# Design review: a three-helix minibinder on a molybdenum cofactor guanylyltransferase

An exposed phenylalanine gives this site its character: a greasy aromatic ring beside a proline and a glutamate, with a lysine and a tryptophan further along. The target is a probable molybdenum cofactor guanylyltransferase from Nitrospirota, and the binder is a small helical protein.

Target sequence: MDALILAGGENTRFLFHKGLAEIHGKRIIEITLDMLRKYFNKVWISTNSPEKYFYLGLPMIGDIVNVRGPLTGIFSVLACTGVPEIFVTACDMPFISADVVQLIKKNYRGQDAVIPVFNGNPQPLLGIYSSTVRDVIEERILFKTRAMRDLLNDIDVYYLPEQEVLNVDPEGKSFININTREDLKQVTGG

Starting binder sequence: MRERYKAILYRIMRVYLMGLVSDDDYKELNRKLKVIWDMIDEGADDDDVLREMEELKEMIEEAMNR

The two are predicted to dock like this:
């Protein structure tokens, strides 16, 4: 099974790119990559700025359609690589637990997606997507809304129950997003 | 100089995605590209950077013919 890091910038903040911010001298994307390398054959980067990420030595795919968002990143990797499924993670989640990754993988049985629930909400940017969703994603990109939650309503999702997630990640650290300089201060003790 | 660098970067990406170079060669090509990036960032002489870029272009051709 391959993994995908969604490294597409949503909104550029002043001098701040989420995956390139550092925690204790290490970039967030490097922390995520170090964990993913242990459990996946190949790690792909979805980016339209390959000059920022090439140094990681990973294969990179840019958006193959002119529509922004995580749906396009997932669509582009599925269309370009022909992989039967892919493990998707956002680049702003530095504390993804190995136990959560393995729990998600263990529950993949050929569904359209396996998506964990945390704080009562599905977490669509940390989970497995089957190649069977490629055409559904393409249709949404071209003709419908592009929200991740709307995709999940159209496909066969196994929602990994929150209690099972909390059994292996009691603090929910896997779902911590680093979006602002204040978020970064909270996790670095600064 | 950075535009020349980006053109080589996109060529390496394209030939890899087309299946024209192996995974091992792709990693080696990116390692050489990193050396060139570091040279540019550190202010190395333009002639030295261009020489390294020509070597990388040759490495791409060799990888595609392997």
């Amino acid at each position: 099974m391959d993994a995908l890091i969604l490294a597409g910038g949503e909104n550029t903040r002043f001098l701040f790119h989420k995956g390139l911010a550092e925690i204790h001298g290490k970039r967030i994307i490097e922390i995520t990559l170090d964990m993913l390398r242990k459990y996946f054959n190949k790690v792909w980067i979805s980016t339209n700025s390959p000059e920022k990420y090439f140094y990681l030595g990973l294969p990179m795919i840019g958006d193959i359609v002119n529509v922004r968002g995580p749906l396009t990143g997932i669509f582009s990797v599925l269309a370009c690589t022909g992989v039967p499924e892919i493990f998707v993670t956002a680049c702003d989640m530095p504390f993804i637990s190995a136990d959560v990754v393995q729990l998600i993988k263990k529950n993949y049985r050929g569904q359209d997606a396996v998506i964990p629930v945390f704080n009562g909400n599905p977490q669509p940017l940390l989970g497995i997507y089957s190649s069977t969703v490629r055409d559904v994603i393409e249709e949404r990109i071209l003709f419908k809304t592009r929200a991740m939650r709307d995709l999940l309503n159209d496909i066969d999702v196994y929602y990994l129950p929150e209690q099972e997630v909390l059994n292996v990640d009691p603090e929910g650290k896997s779902f911590i997003n680093i979006n602002t300089r204040e978020d970064l201060k909270q996790v670095t003790g600064g | 100089m950075r535009e020349r660098y980006k053109a080589i970067l996109y060529r390496i990406m394209r030939v890899y995605l087309m299946g024209l170079v192996s995974d091992d060669d792709y990693k080696e090509l990116n390692r050489k590209l990193k050396v060139i990036w570091d040279m540019i960032d550190e202010g190395a002489d333009d002639d030295d950077v261009l020489r390294e870029m020509e070597e990388l272009k040759e490495m791409i051709e060799e990888a595609m013919n392997r």

The phenylalanine is the target's Phe54. Around it lie the target's Pro50 and Glu51, a loop running from Gly57 to Gly62, and strand residues Lys42 and Trp44. The binder met this surface with its first two helices. On helix 1, Tyr5, Leu9, Tyr10, Met13, Tyr16 and Leu17 lined the contact; on helix 2, Asp23, Tyr26, Leu33, Lys34 and Trp37 did. Asp23 formed a salt bridge with the target's Lys42, and Tyr26 hydrogen-bonded to the backbone of the target's Leu58.

The structures and the verdicts below all come from computed predictions of the interface; no affinity was measured. Each round changed the running best, which at first was the starting design.

## Round 1: Y10I

Tyr10 sits on helix 1, where its ring rested against the target's Pro50. The swap put a branched aliphatic side chain in its place.

Relative to the running best, Y10I was predicted to make a poorer binder of the target. The model no longer placed the binder with confidence, so no new contacts can be read for Ile10. A likely reason is the loss of the aromatic surface that had covered the proline. The starting design stayed in place.

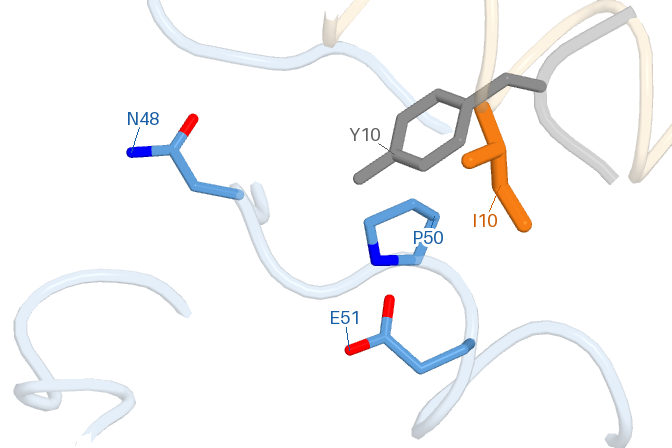
Close-up of Y10I, with the old tyrosine in gray, the new isoleucine in orange and the target's Asn48, Pro50 and Glu51 in blue. These views use one predicted model apiece and draw its polar contacts as dashes; the text follows the consensus of the predictions, so the two can differ.

## Round 2: L9Q/Y16R

Both swaps fell on helix 1. Leu9 nestled among the target's Pro50, Glu51 and Phe54. Tyr16 hydrogen-bonded to the target's Lys42 and covered its Trp44 and Pro59.

The predicted effect of L9Q/Y16R on binding was strongly unfavorable. The pose became unreliable, leaving no trustworthy contacts for either new residue. Glutamine is a polar replacement in a greasy spot, and arginine brings positive charge towards a lysine; either could plausibly have hurt, and the pair cannot say which did. The starting design was kept again.

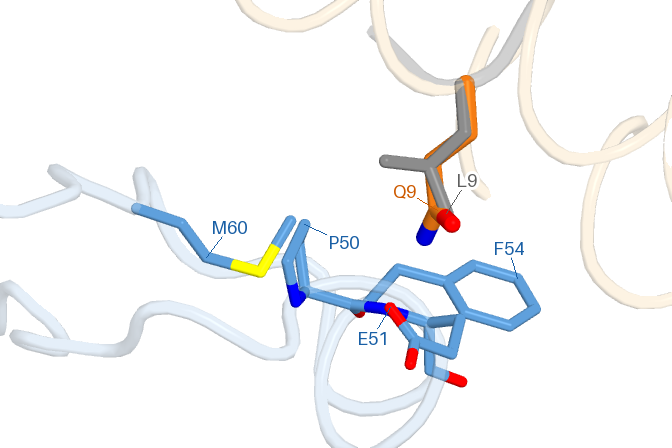
Close-up of L9Q, with the variant laid onto the earlier design's pose beside the target's Pro50, Glu51, Phe54 and Met60.

## Round 3: N30L/L33F

These swaps were on helix 2. Asn30 made only marginal contact with the target's Phe54 and Gly57, while Leu33 lay against Phe54.

With N30L/L33F, predicted binding improved by a large margin. Leu30 now covered the target's Gly57, and Phe33 kept the contact with Phe54. Elsewhere, the binder's Lys6 gained a salt bridge with the target's Glu51, and Tyr10 a hydrogen bond to the backbone of Asn48. Tyr5 let go of Phe54, and Lys34 of Tyr55. More nonpolar surface against a greasy patch is the probable cause, though the two swaps were not separated. This double variant became the running best.

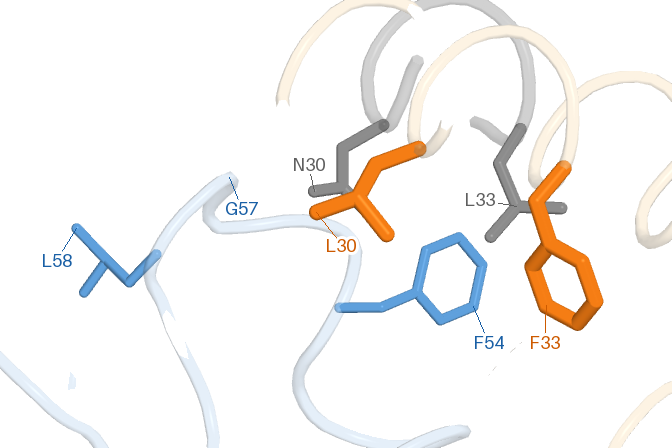
Close-up of N30L/L33F on helix 2, with the target's Phe54, Gly57 and Leu58.

## Round 4: L17M/L30Q

Leu17, on helix 1, filled the space by the target's Trp44 and Ile61. Leu30, new from the previous round, covered Gly57.

Relative to the running best, L17M/L30Q was predicted to make a far poorer binder. Met17 moved off Trp44 and towards the target's Ile61, Gly62 and Cys80. Gln30 gained a hydrogen bond to the backbone of Leu58, but the binder's Tyr16 lost its bond to Lys42 and Tyr26 its bond to the Leu58 backbone. The new polar contact apparently did not repay those losses. Leu17 and Leu30 were retained.

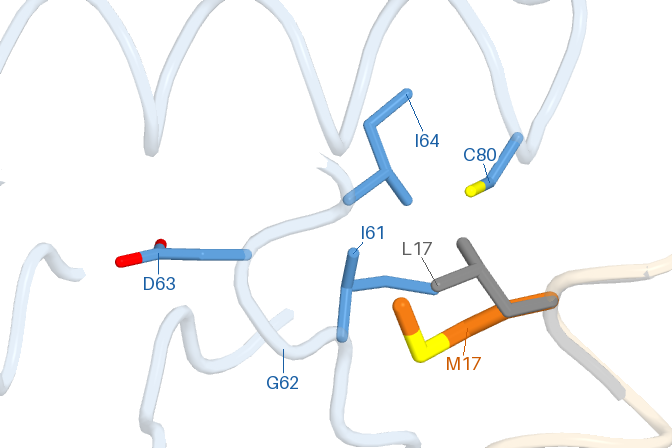
Close-up of L17M, with the old binder laid onto the new pose, near the target's Ile61, Gly62, Asp63, Ile64 and Cys80.

## Round 5: I36V/D41Q

Ile36 and Asp41 are on helix 2, and neither had a lasting contact with the target. One swap trimmed an aliphatic side chain; the other replaced a negative charge with a neutral polar group.

The predicted effect of I36V/D41Q on binding was favorable. Neither new residue reached the target, and the only listed change was that Lys6 lost its packing against the target's Glu51, though not its salt bridge. The contacts do not explain the gain. Both swaps were carried forward.

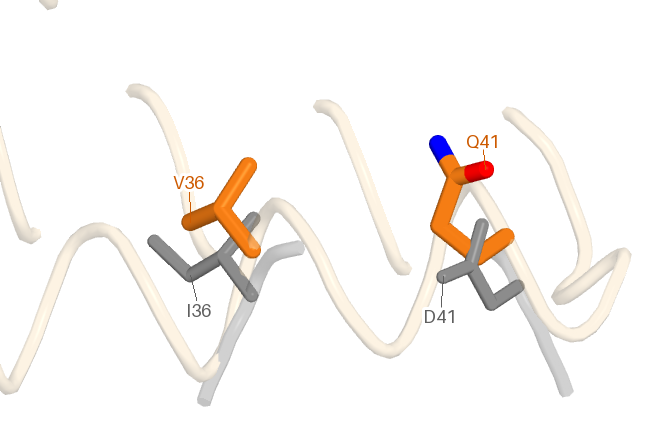
Close-up of I36V/D41Q on helix 2, where no target residue is close enough to be drawn.

## Round 6: F33V

Phe33, on helix 2, lay against the target's Phe54. This swap changed it alone, to a much smaller side chain.

With F33V, predicted binding weakened severely. Val33 still touched Phe54, and Tyr5 regained contact with the same ring. Touching was evidently not enough; the likely shortfall is the smaller nonpolar surface valine offers. Phe33 stayed.

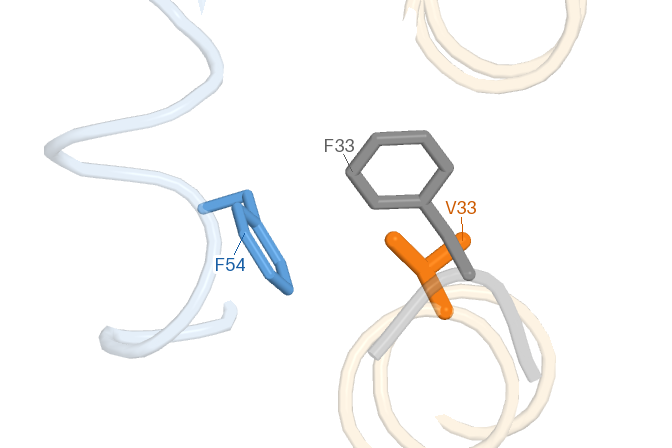
Close-up of F33V facing the target's Phe54.

## Round 7: Y5A

Tyr5, near the start of helix 1, leaned on the target's Glu51. Alanine removes nearly all of that side chain.

Relative to the running best, Y5A was predicted to make a better binder of the target. Ala5 made no lasting contact, but the neighboring Lys6 packed against Glu51 again while keeping its salt bridge. One reading is that losing the bulky ring left more room for the oppositely charged pair. Y5A joined the running best.

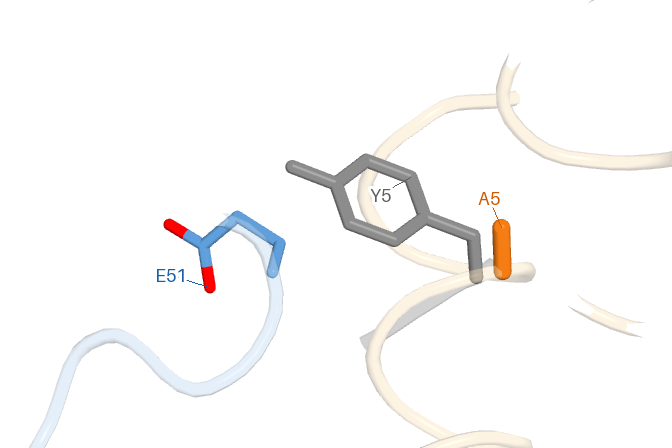
Close-up of Y5A near the target's Glu51.

## Round 8: K34F/W37K

Both positions are on helix 2. Lys34 lay along the target's Phe54, and Trp37 covered Glu51 and Phe54. The pair of swaps put an aromatic at 34 and took one away at 37.

The predicted effect of K34F/W37K on binding was strongly unfavorable. No dependable pose remained, so the new contacts are unknown. Losing the broad tryptophan surface is a reasonable suspect, but K34F was never tried without it. Lys34 and Trp37 were kept.

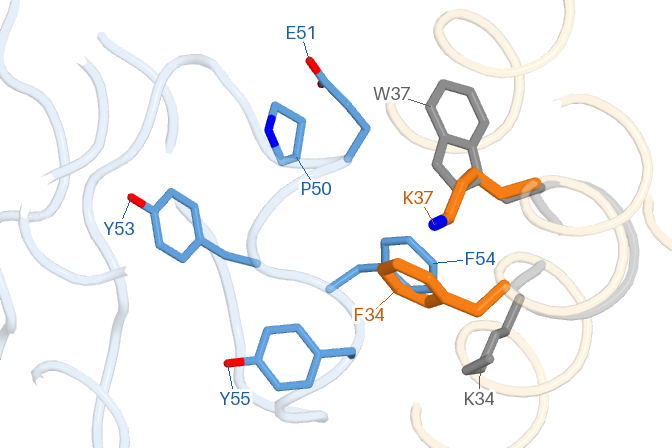
Close-up of K34F/W37K, with the variant laid onto the earlier design's pose near the target's Pro50, Glu51, Tyr53, Phe54 and Tyr55.

## Round 9: Q41E/E55K

Gln41 on helix 2 and Glu55 on helix 3 both sat clear of the target. The swaps restored a negative charge at 41 and reversed the charge at 55.

With Q41E/E55K, predicted binding held about steady. Neither new side chain found a lasting contact, which fits positions away from the interface. The running best was left unchanged.

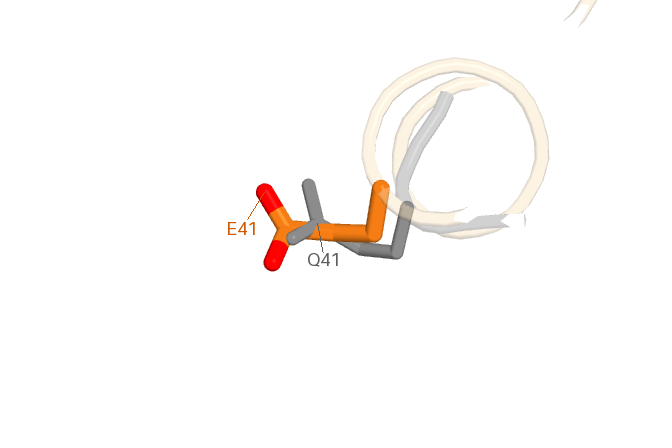
Close-up of Q41E on helix 2, where no target residue is close enough to be drawn.

## Round 10: Y16D

Tyr16, on helix 1, hydrogen-bonded to the target's Lys42 and covered Trp44 and Pro59. Here it was changed alone, to a short, negatively charged residue.

Relative to the running best, Y16D was predicted to make a far poorer binder. Asp16 made only fleeting contact with Pro59 and formed no salt bridge with Lys42. An opposite charge nearby probably could not replace the tyrosine's size and aromatic surface. Tyr16 remained.

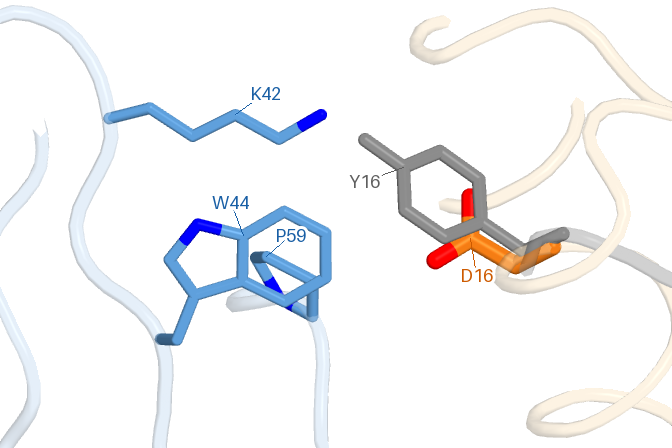
Close-up of Y16D near the target's Lys42, Trp44 and Pro59.

## Round 11: L9R/L17I

Two helix 1 leucines changed together. Leu9 touched the target's Pro50, Glu51 and Phe54; Leu17 touched Trp44 and Ile61.

The predicted effect of L9R/L17I on binding was strongly unfavorable. The pose could not be trusted, so neither new residue's contacts are known. Arginine's charge is a likely burden beside Pro50 and Phe54, even with Glu51 close by, but the part played by L17I is unresolved. Both leucines were retained.

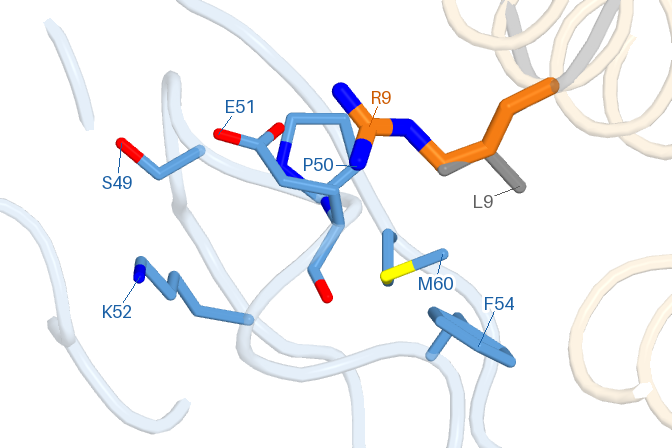
Close-up of L9R, with the variant laid onto the earlier design's pose near the target's Ser49, Pro50, Glu51, Lys52, Phe54 and Met60.

## Round 12: L30F/F33I

On helix 2, Leu30 covered the target's Gly57 and Phe33 lay against Phe54. The swaps moved the aromatic ring from position 33 to position 30.

With L30F/F33I, predicted binding weakened severely. Phe30 reached the target's Phe54 and Met60 instead of Gly57, Ile33 still touched Phe54, and Tyr26 gained a hydrogen bond to the backbone of Met60. An aromatic at 30 seemingly could not stand in for one at 33. The running best kept Leu30 and Phe33.

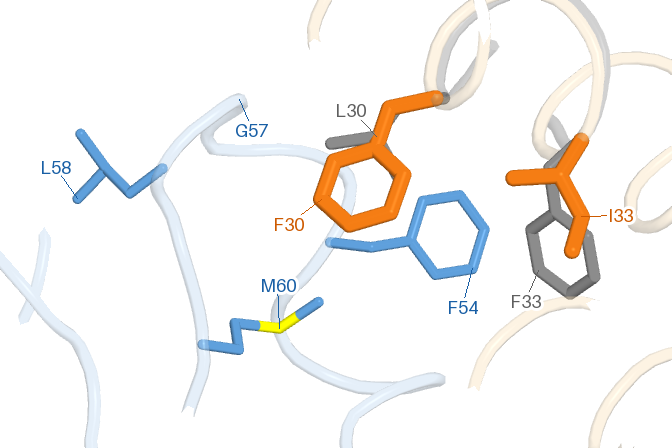
Close-up of L30F/F33I near the target's Phe54, Gly57, Leu58 and Met60.

## Round 13: L30Y/F33Y

The same two contacts, Leu30 with the target's Gly57 and Phe33 with Phe54, were tested with tyrosine at both positions.

Relative to the running best, L30Y/F33Y was predicted to make a far poorer binder. No reliable placement survived from which to read contacts. Tyrosine keeps the ring but adds a polar hydroxyl, which may suit this greasy patch badly; the pair does not show which position mattered more. Neither swap was kept.

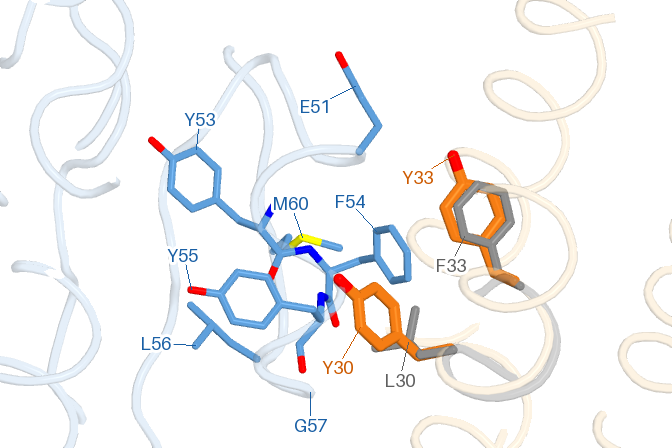
Close-up of L30Y/F33Y, with the variant laid onto the earlier design's pose near the target's Glu51, Tyr53, Phe54, Tyr55, Leu56, Gly57 and Met60.

## Round 14: Y10F/L30Y

Tyr10 on helix 1 hydrogen-bonded to the backbone of the target's Asn48 and rested on Pro50. Leu30 on helix 2 covered Gly57.

The predicted effect of Y10F/L30Y on binding was strongly unfavorable. Phe10 kept Pro50 but, lacking the hydroxyl, lost the bond to Asn48. Tyr30 touched Gly57 and Met60, and Tyr26 gained a bond to the Met60 backbone while losing its packing on Leu58. Leu9 also came away from Phe54. The missing hydrogen bond probably contributed, but its share cannot be separated from that of L30Y. The running best stood.

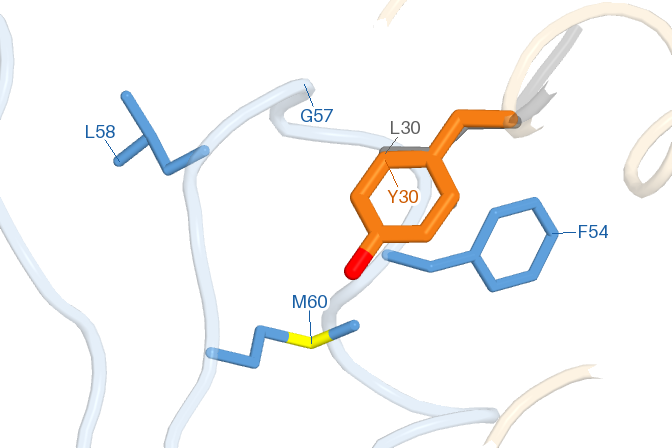
Close-up of L30Y near the target's Phe54, Gly57, Leu58 and Met60.

## Round 15: L17P/L30V

Leu17 on helix 1 touched the target's Trp44 and Ile61, and Leu30 on helix 2 covered Gly57. One swap placed a proline within a helix; the other shortened an aliphatic side chain.

With L17P/L30V, predicted binding weakened severely. Pro17 kept Trp44 and Ile61 and added Cys80, while Val30 shifted from Gly57 to Phe54. Those contacts alone do not explain so large a drop. Proline generally disrupts helices, which may be part of the answer. Neither swap was adopted.

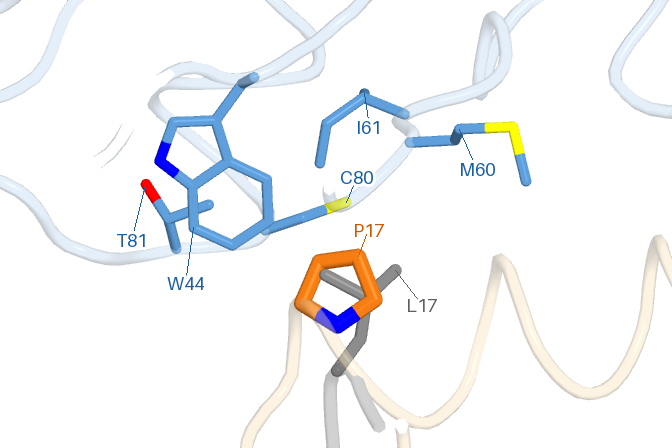
Close-up of L17P near the target's Trp44, Met60, Ile61, Cys80 and Thr81.

## The design that came out on top

The overall best was the variant from round 7, which carries Y5A, N30L, L33F, I36V and D41Q. It was predicted to bind far better than the starting design.

Final binder sequence: MRERAKAILYRIMRVYLMGLVSDDDYKELLRKFKVVWDMIQEGADDDDVLREMEELKEMIEEAMNR

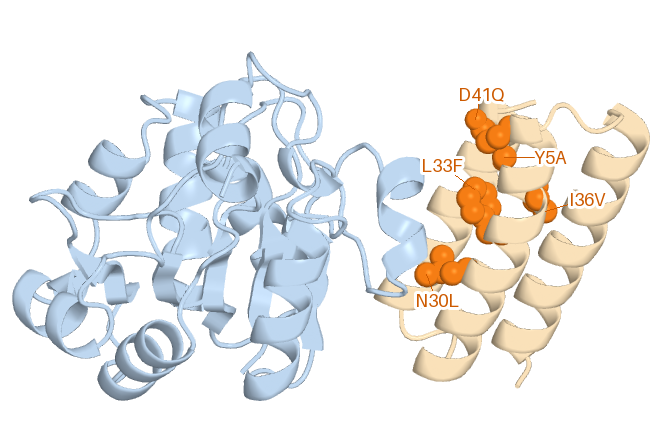
The whole final complex, with the target in pale blue, the binder in pale orange and the side chains that differ from the start as orange spheres.

## What this target wants from a binder

The predictions favor a nonpolar helix 2 face over the target's Phe54 and Gly57. Position 33 is the clearest case: phenylalanine served best, and valine alone was costly. Isoleucine and tyrosine also failed there, though alongside changes at 30. Leucine looks best at position 30, since glutamine, phenylalanine, tyrosine and valine all did badly, but always with a partner swap. Trp37 is worth keeping, with the caution that it was tested only together with Lys34.

On helix 1, the predictions favor tyrosine at 16, where it serves both the target's Lys42 and Trp44; aspartate alone failed. Tyrosine also suits position 10, covering Pro50 and reaching the Asn48 backbone. Leucine is the safe choice at 9 and 17. Polar or charged residues at 9, and methionine, isoleucine or proline at 17, appeared only in losing pairs.

Charge helps where it finds a partner: the binder's Lys6 with the target's Glu51, and Asp23 with Lys42. Neither was itself tested by a swap. A small residue at position 5 is favored beside Lys6. Positions 36, 41 and 55 lie away from the target, and the gain from I36V/D41Q remains unexplained. Above all, avoid giving up nonpolar cover over Phe54 for polarity, or assuming that a retained contact means retained binding.